Biochemist: The target is a STAS/SEC14 domain-containing protein from a BD1-7 clade bacterium.

Target sequence: MLVKIDLGIADNLAYSWSGRISEDDMLRVLTDIRNATADDRKISFYQEIHSFDGIELDALVEKIRLLFDISIRHFKTIVLVTDKKWMHKLALIEDRLFQNVSIQCFSSDKKADAHAFIKAQ

Starting nanobody, numbered sequentially: EVQLVESGGGLVQPGGSLRLSCAASGRTSIIYAMGWFRQAPGQEREFVALIAWRSGSTDYSDSAKGRFTISRDNAKNTVYLQMNSLKPEDTGVYFCAAAVGVFFPFGYWGQGTQVTVSS

This is the structural model for those sequences.
């Protein structure tokens, strides 16, 4: 289940989700990203993840991601708020790999710090 | 695109062992990490283990530490989960997952392999 958030920040997309992310949810987010990154603009991306029951990334969703040319290059800052330790570990791996993108992960008790961080970007 | 195929599940007695395999094919060069998740009926998918594809760095859930080992064979594009000292609460469908993007955790999933721990 996916809910779009308005953080009041220019060039930003923000979402809160829990449980299983459906194909329709993924297509909605990909469409939002395409629209926000038109003309090679970069955005900040914020996610609150309350629970995780998988993501429906089938062949159609992947083809649309490629067709829209959605990649890490469209992001200047990515913020993740979650208590899942494995997501923190994954974010560290990705931040080291992608030097042109700031990737930060916050626990849920530091949500205010996450909001302050992405607003300062 | 990345395809993931799990194997090695089955029925085992408590205290027994199983080794799961996950073969990756397609555009495997875009994979940054691989992981194992499990799901019991009526429950959310639970993280079990991950391994960073290049560095080999690992992480485990509290329930897996000391009993399960994730490893990789880069020549075969395959990750393994060695599961020892299996308990009935380890029963579930085990999913392999691949991390290829940053804005969604683990973007590719296998179909799953059933592990049943029962006497």
């Amino acid at each position: 289940m996916l809910v779009k958030i308005d953080l009041g920040i220019a060039d930003n997309l923000a979402y809160s989700w829990s449980g299983r992310i459906s194909e329709d949810d993924m297509l909605r987010v990909l469409t939002d990203i395409r629209n926000a990154t038109a003309d090679d603009r970069k955005i900040s991306f914020y996610q609150e993840i309350h629970s995780f029951d998988g993501i429906e990334l089938d062949a159609l969703v992947e083809k649309i991601r490629l067709l829209f040319d959605i990649s890490i290059r469209h992001f200047k800052t990515i913020v993740l708020v979650t208590d899942k330790k494995w997501m923190h570990k994954l974010a560290l791996i990705e931040d080291r790999l992608f030097q042109n993108v700031s990737i930060q992960c916050f626990s849920s008790d530091k949500k205010a710090d996450a909001h302050a961080f992405i607003k300062a970007q | 695109e990345v395809q993931l195929v799990e194997s090695g599940g089955g029925l085992v007695q408590p205290g027994g062992s199983l080794r799961l395999s996950c073969a990756a094919s397609g555009r495997t060069s875009i994979i940054y990490a691989m992981g194992w998740f499990r799901q019991a009926p009526g429950q959310e998918r639970e993280f079990v283990a991950l391994i960073a594809w290049r560095s080999g760095s690992t992480d485990y859930s509290d329930s897996a530490k000391g009993r399960f080992t994730i490893s990789r064979d880069n020549a075969k594009n395959t990750v393994y989960l060695q599961m020892n000292s299996l308990k009935p609460e380890d029963t579930g469908v085990y999913f392999c997952a691949a991390a290829v993007g940053v804005f969604f955790p683990f973007g590719y999933w296998g179909q799953g392999t059933q592990v049943t721990v029962s006497s």

Structural biologist: All structures and effects on binding here are computed, not measured.

Biochemist: Does changing the binder's Ser57 to Trp, in CDR2, make a better or worse predicted binder?

Structural biologist: A worse one. Serine hydrogen-bonds to the target's Lys89. Tryptophan rests against Lys89 and Ile93 instead, which apparently cannot make up for that bond.

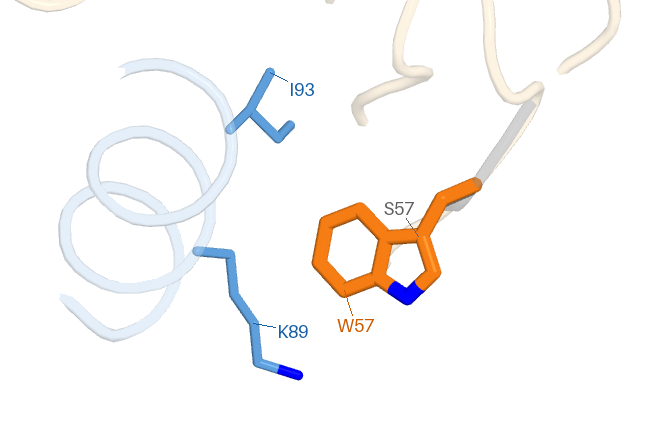
Ser57 to Trp beside target Lys89 and Ile93, with the old side chain gray, the new orange and target residues blue. The close-ups each come from a single predicted structure, whose polar contacts are dashed; some don't hold up in repeat predictions, and the text doesn't count them.

Biochemist: Is Ser57 to Arg predicted to harm binding?

Structural biologist: Yes, severely, leaving no reliable docking. Like tryptophan, arginine replaces a small hydroxyl with bulk, and its charge may also repel the target's Lys89.

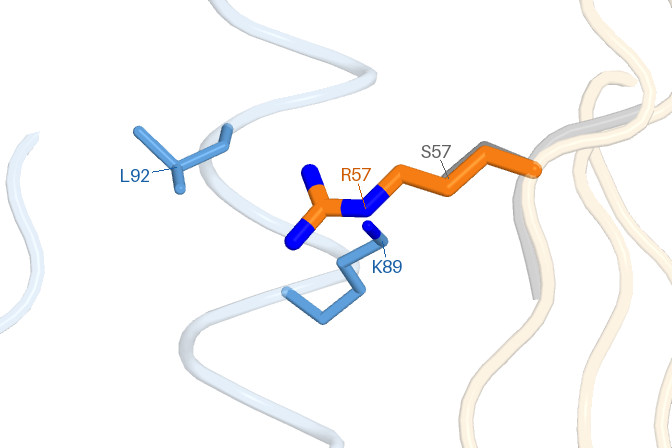
Ser57 to Arg, overlaid on the earlier pose, near target Lys89 and Leu92.

Biochemist: Does Pro105 to Trp, in CDR3, tighten the modelled grip?

Structural biologist: Seemingly not; it loosens drastically, with no dependable placement. Proline nestles among the target's Trp17, Ile49, Phe52, Trp86 and Met87, where an indole probably cannot fit.

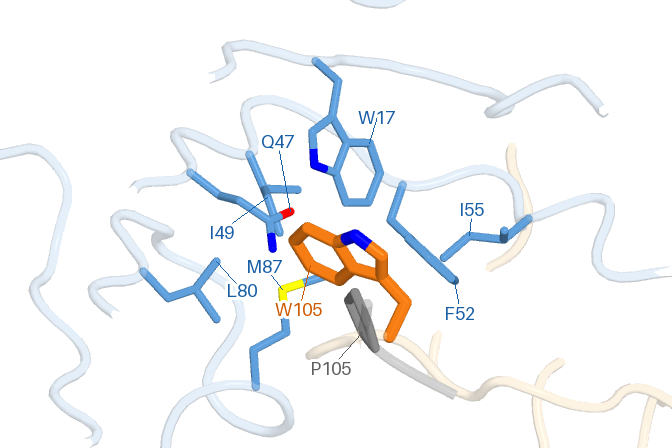
Pro105 to Trp, overlaid on the earlier pose, among target Trp17, Ile49, Phe52 and Met87.

Biochemist: And Pro105 to Ala: better or worse?

Structural biologist: Predicted worse. Alanine only grazes the target's Trp86 and Leu90, and framework hydrogen bonds to target Ser51 and Asp53 disappear. Proline seems to offer the right size, and perhaps useful loop stiffness.

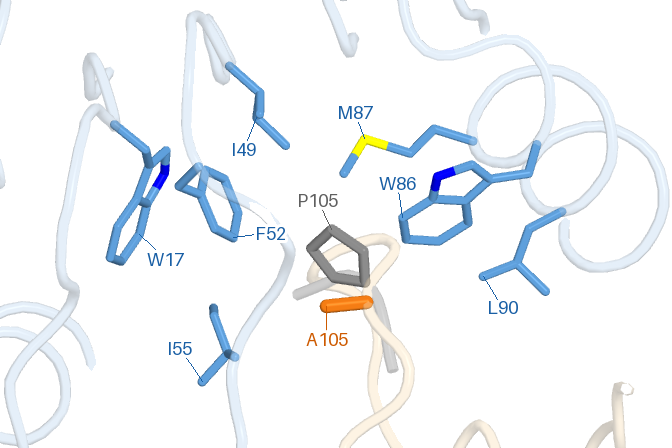
Pro105 to Ala among target Trp17, Phe52, Trp86 and Leu90.

Biochemist: Is Tyr108 to His, in CDR3, deleterious?

Structural biologist: No, it is predicted to be neutral. Tyrosine lies against the target's Glu62 and hydrogen-bonds to it, while histidine merely brushes target Leu57. That bond looks dispensable, but with no gain, tyrosine stays.

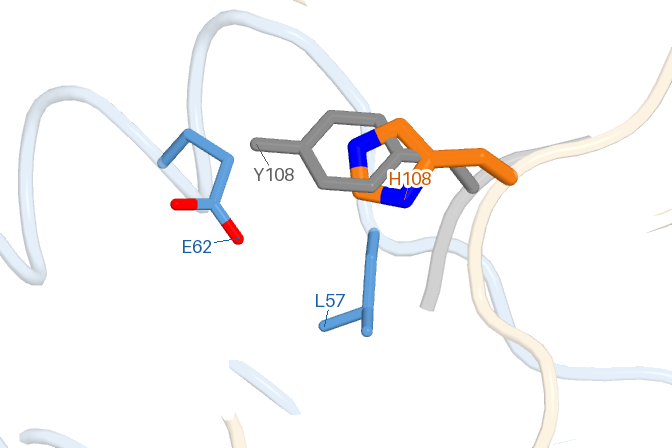
Tyr108 to His near target Leu57 and Glu62.

Biochemist: Does the Phe106 to Ser variant hold on more tightly?

Structural biologist: Its predicted hold is far weaker. This CDR3 ring covers the target's Trp86 and Leu90. The binder now docks differently, with serine hydrogen-bonding to target Glu94 and touching Phe98, seemingly a poor trade for hydrophobic burial.

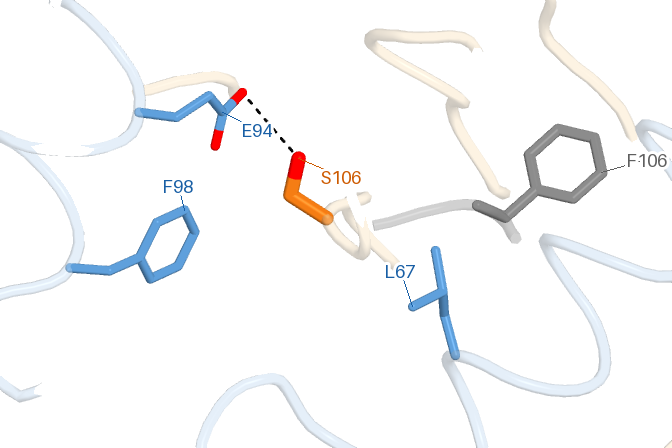
Phe106 to Ser, with the old binder overlaid on the new pose, near target Leu67, Glu94 and Phe98.

Biochemist: How does Tyr32 to Glu, in CDR1, compare?

Structural biologist: It is a far worse predicted binder, with no convincing pose. Tyrosine leans on the target's Leu97 and Phe98, greasy neighbours that probably suit a carboxylate badly.

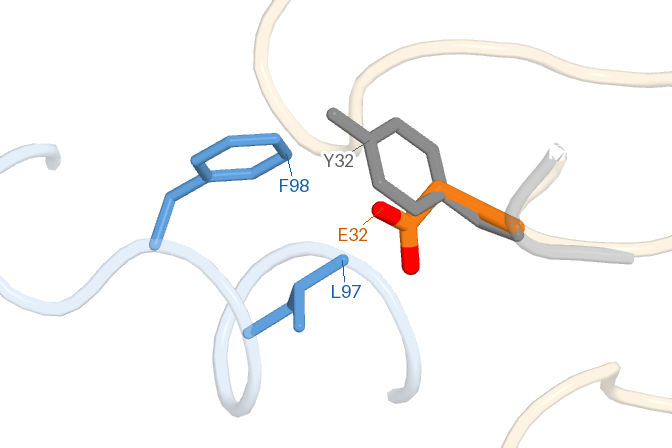
Tyr32 to Glu, overlaid on the earlier pose, beside target Leu97 and Phe98.

Biochemist: Is Gly107 to Glu, in CDR3, expected to hurt binding?

Structural biologist: No, it is predicted to help, and becomes the running best. Glycine skims the target's Leu57; glutamate lightly touches Ile55 and Val61 too, while the binder's Ala99 loses its packing against target Leu90. Such faint contacts don't explain the gain.

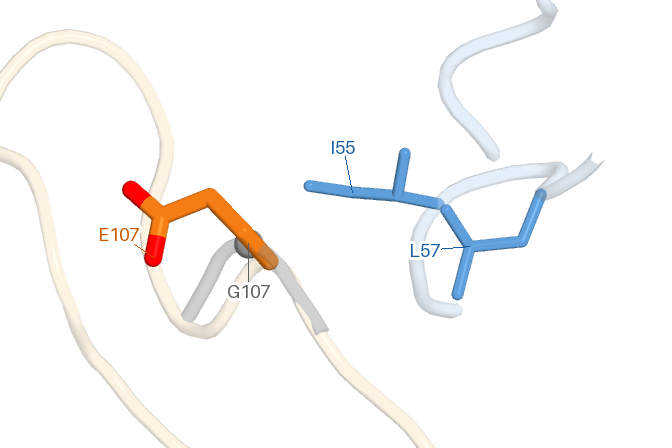
Gly107 to Glu near target Ile55 and Leu57.

Biochemist: With Glu107 kept, does Leu50 to Ser, in CDR2, strengthen the hold?

Structural biologist: The modelled hold weakens greatly, and the docking becomes uncertain. Leucine sits against the target's Trp86, and a small polar serine presumably leaves that ring poorly covered.

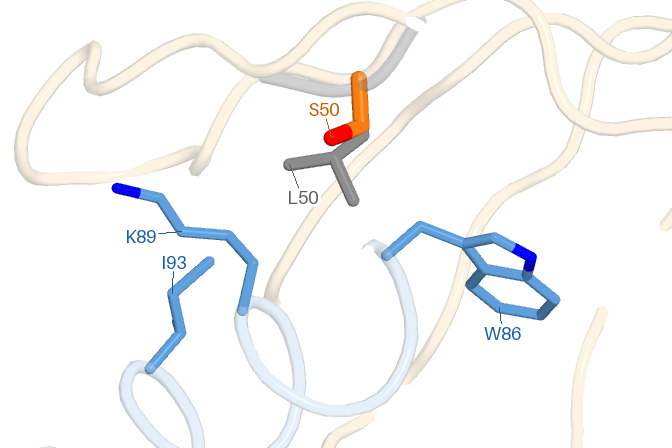
Leu50 to Ser, overlaid on the earlier pose, near target Trp86, Lys89 and Ile93.

Biochemist: Is Asp59 to Leu, also in CDR2, better or worse?

Structural biologist: Far worse in the prediction, with no trustworthy pose. Aspartate forms a salt bridge with the target's Lys85 and touches Lys89. Leucine offers those lysines no countercharge.

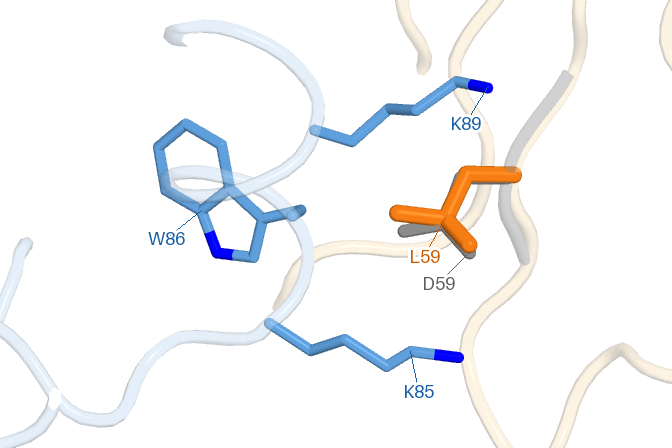
Asp59 to Leu, overlaid on the earlier pose, near target Lys85, Trp86 and Lys89.

Biochemist: Does Leu50 to Pro damage predicted binding?

Structural biologist: Yes, badly; no credible complex emerges. Like serine, proline probably lacks leucine's reach toward the target's Trp86, and it may also distort the binder's strand.

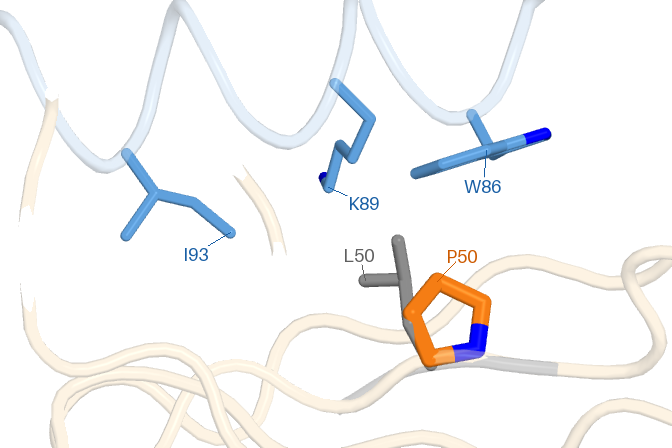
Leu50 to Pro, overlaid on the earlier pose, near target Trp86, Lys89 and Ile93.

Biochemist: Does Phe106 to Leu grip more firmly?

Structural biologist: No, the predicted grip is much looser. The pose shifts, and leucine meets the target's Ile55 instead of Trp86 and Leu90. A new salt bridge from binder Asp59 to target Lys89 doesn't rescue it. Taken with serine, this suggests the aromatic ring matters beyond simple greasiness.

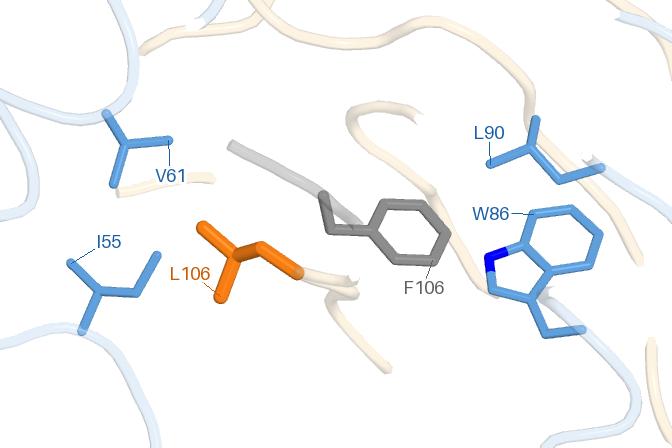
Phe106 to Leu among target Ile55, Val61, Trp86 and Leu90.

Biochemist: Does Phe103 to Tyr, in CDR3, make a better or worse binder?

Structural biologist: Neither; it is predicted to be comparable, so phenylalanine stays. Both rings contact the target's Phe45 and Phe75, and both residues keep a backbone hydrogen bond to Gln47. Tyrosine trades target Ile33, Phe68 and Ile78 for Leu30 and Ile70, so the pocket seems accommodating.

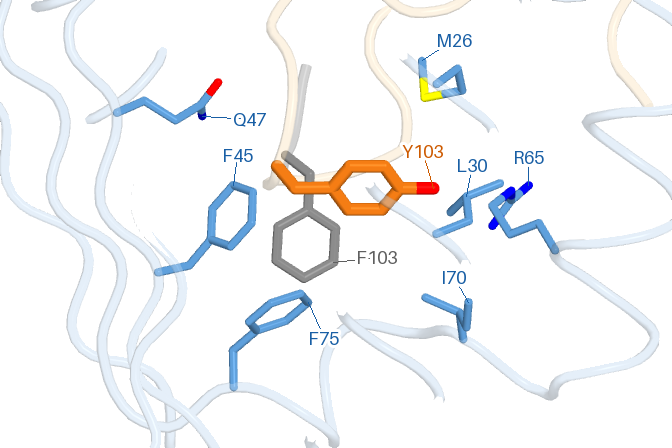
Phe103 to Tyr among target Leu30, Phe45, Gln47, Ile70 and Phe75.

Biochemist: Is Val102 to Leu, next door, detrimental?

Structural biologist: Yes, predicted binding is weaker. Both residues touch the target's Ile78, Glu94 and Phe98, but leucine gives up Phe68 and Ile103 while gaining Ile72. The compact valine probably fits better.

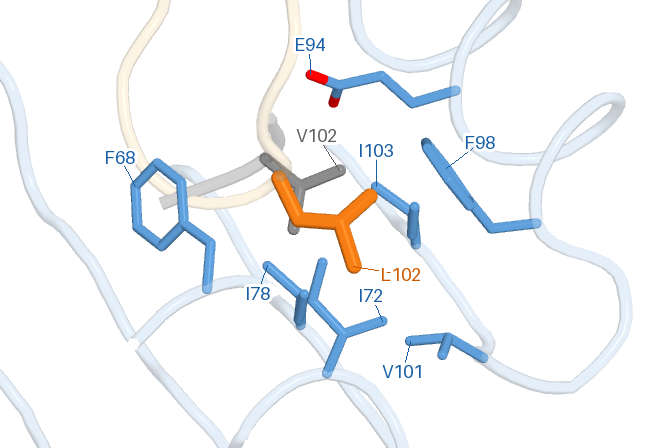
Val102 to Leu among target Phe68, Ile72, Ile78, Phe98 and Ile103.

Biochemist: Does the Asp59 to Asn variant hold tighter?

Structural biologist: Seemingly not; the computed grip is far weaker and the pose unreliable. Asparagine keeps the size but cannot form the salt bridge with target Lys85. Together with leucine, that points to the charge itself.

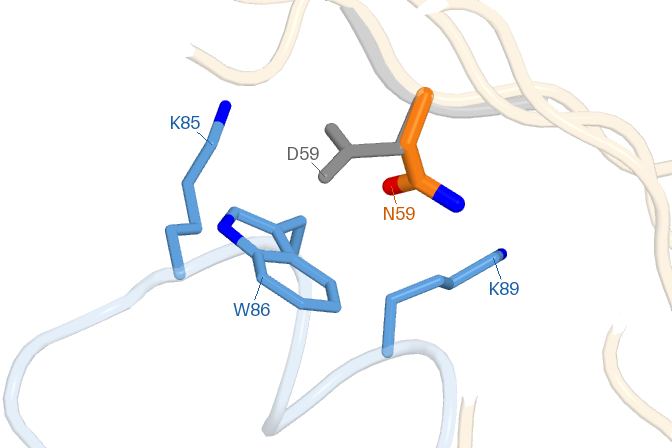
Asp59 to Asn, overlaid on the earlier pose, near target Lys85, Trp86 and Lys89.

Biochemist: What about Ser55 to Asp, in CDR2?

Structural biologist: A better predicted binder, and the new running best. Serine has no steady contact, whereas aspartate just reaches the target's Arg96. Charge attraction may help, though no salt bridge appears. Contacts also reshuffle elsewhere, with binder Phe103 gaining target Ile72 and binder Gln39 losing its hydrogen bond to target Asp53, so the cause is uncertain.

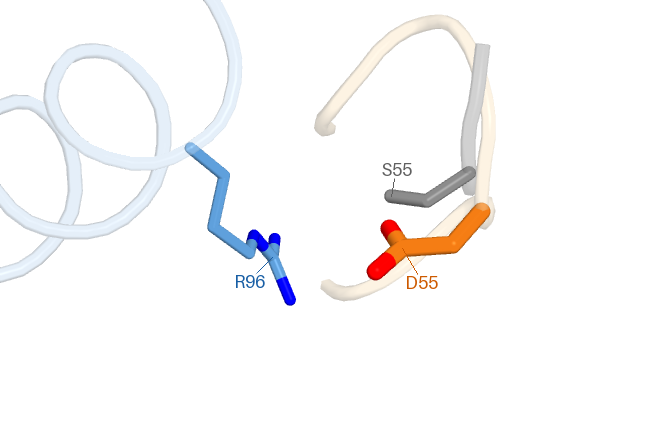
Ser55 to Asp near target Arg96.

Biochemist: With Asp55 kept too, is Ala99 to Tyr, in CDR3, deleterious?

Structural biologist: Yes, strongly so in the prediction. Alanine only grazes the target's Leu90. Tyrosine presses against Trp86 and Leu90, but the pose shifts and the binder's Glu1 loses target Glu62. The ring may crowd a patch that binder Phe106 already covers.

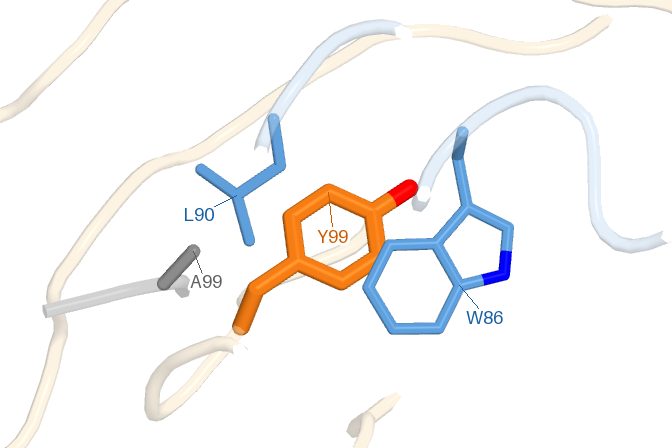
Ala99 to Tyr beside target Trp86 and Leu90.

Biochemist: Which design is best overall?

Structural biologist: The one combining Gly107 to Glu and Ser55 to Asp. It is predicted to bind far better than the start, with a confidently modelled interface.

Final sequence: EVQLVESGGGLVQPGGSLRLSCAASGRTSIIYAMGWFRQAPGQEREFVALIAWRDGSTDYSDSAKGRFTISRDNAKNTVYLQMNSLKPEDTGVYFCAAAVGVFFPFEYWGQGTQVTVSS

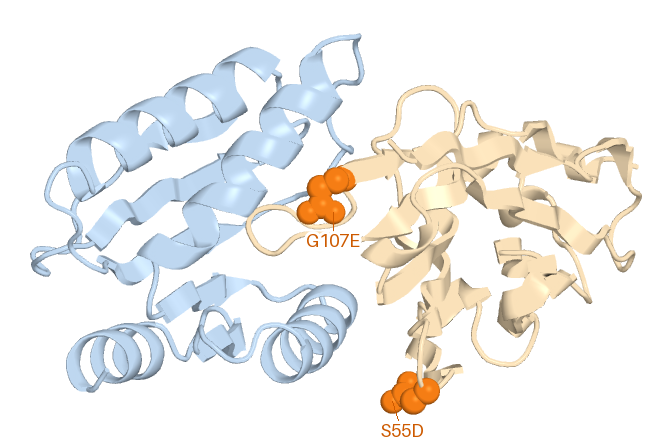
The final complex, with the target pale blue, the binder pale orange and the changed side chains as orange spheres.

Biochemist: So what does this target want from a binder?

Structural biologist: The predictions favor a closely fitted hydrophobic CDR3: compact valine at 102, phenylalanine or tyrosine at 103, proline at 105 and phenylalanine at 106, with a small residue at 99. Binder Leu50 joins Phe106 against the target's Trp86, while binder Tyr32 covers target Leu97 and Phe98.

Around that core, they favor a negative charge at binder position 59 for target Lys85, and a small hydrogen-bonding serine at 57 for target Lys89. Acidic residues also suit the lightly engaged binder positions 55 and 107, for less certain reasons, and 108 tolerates histidine.

They argue against adding bulk at binder positions 57, 99, 102 or 105, shrinking 50, 105 or 106, putting an acid at 32, or neutralizing 59.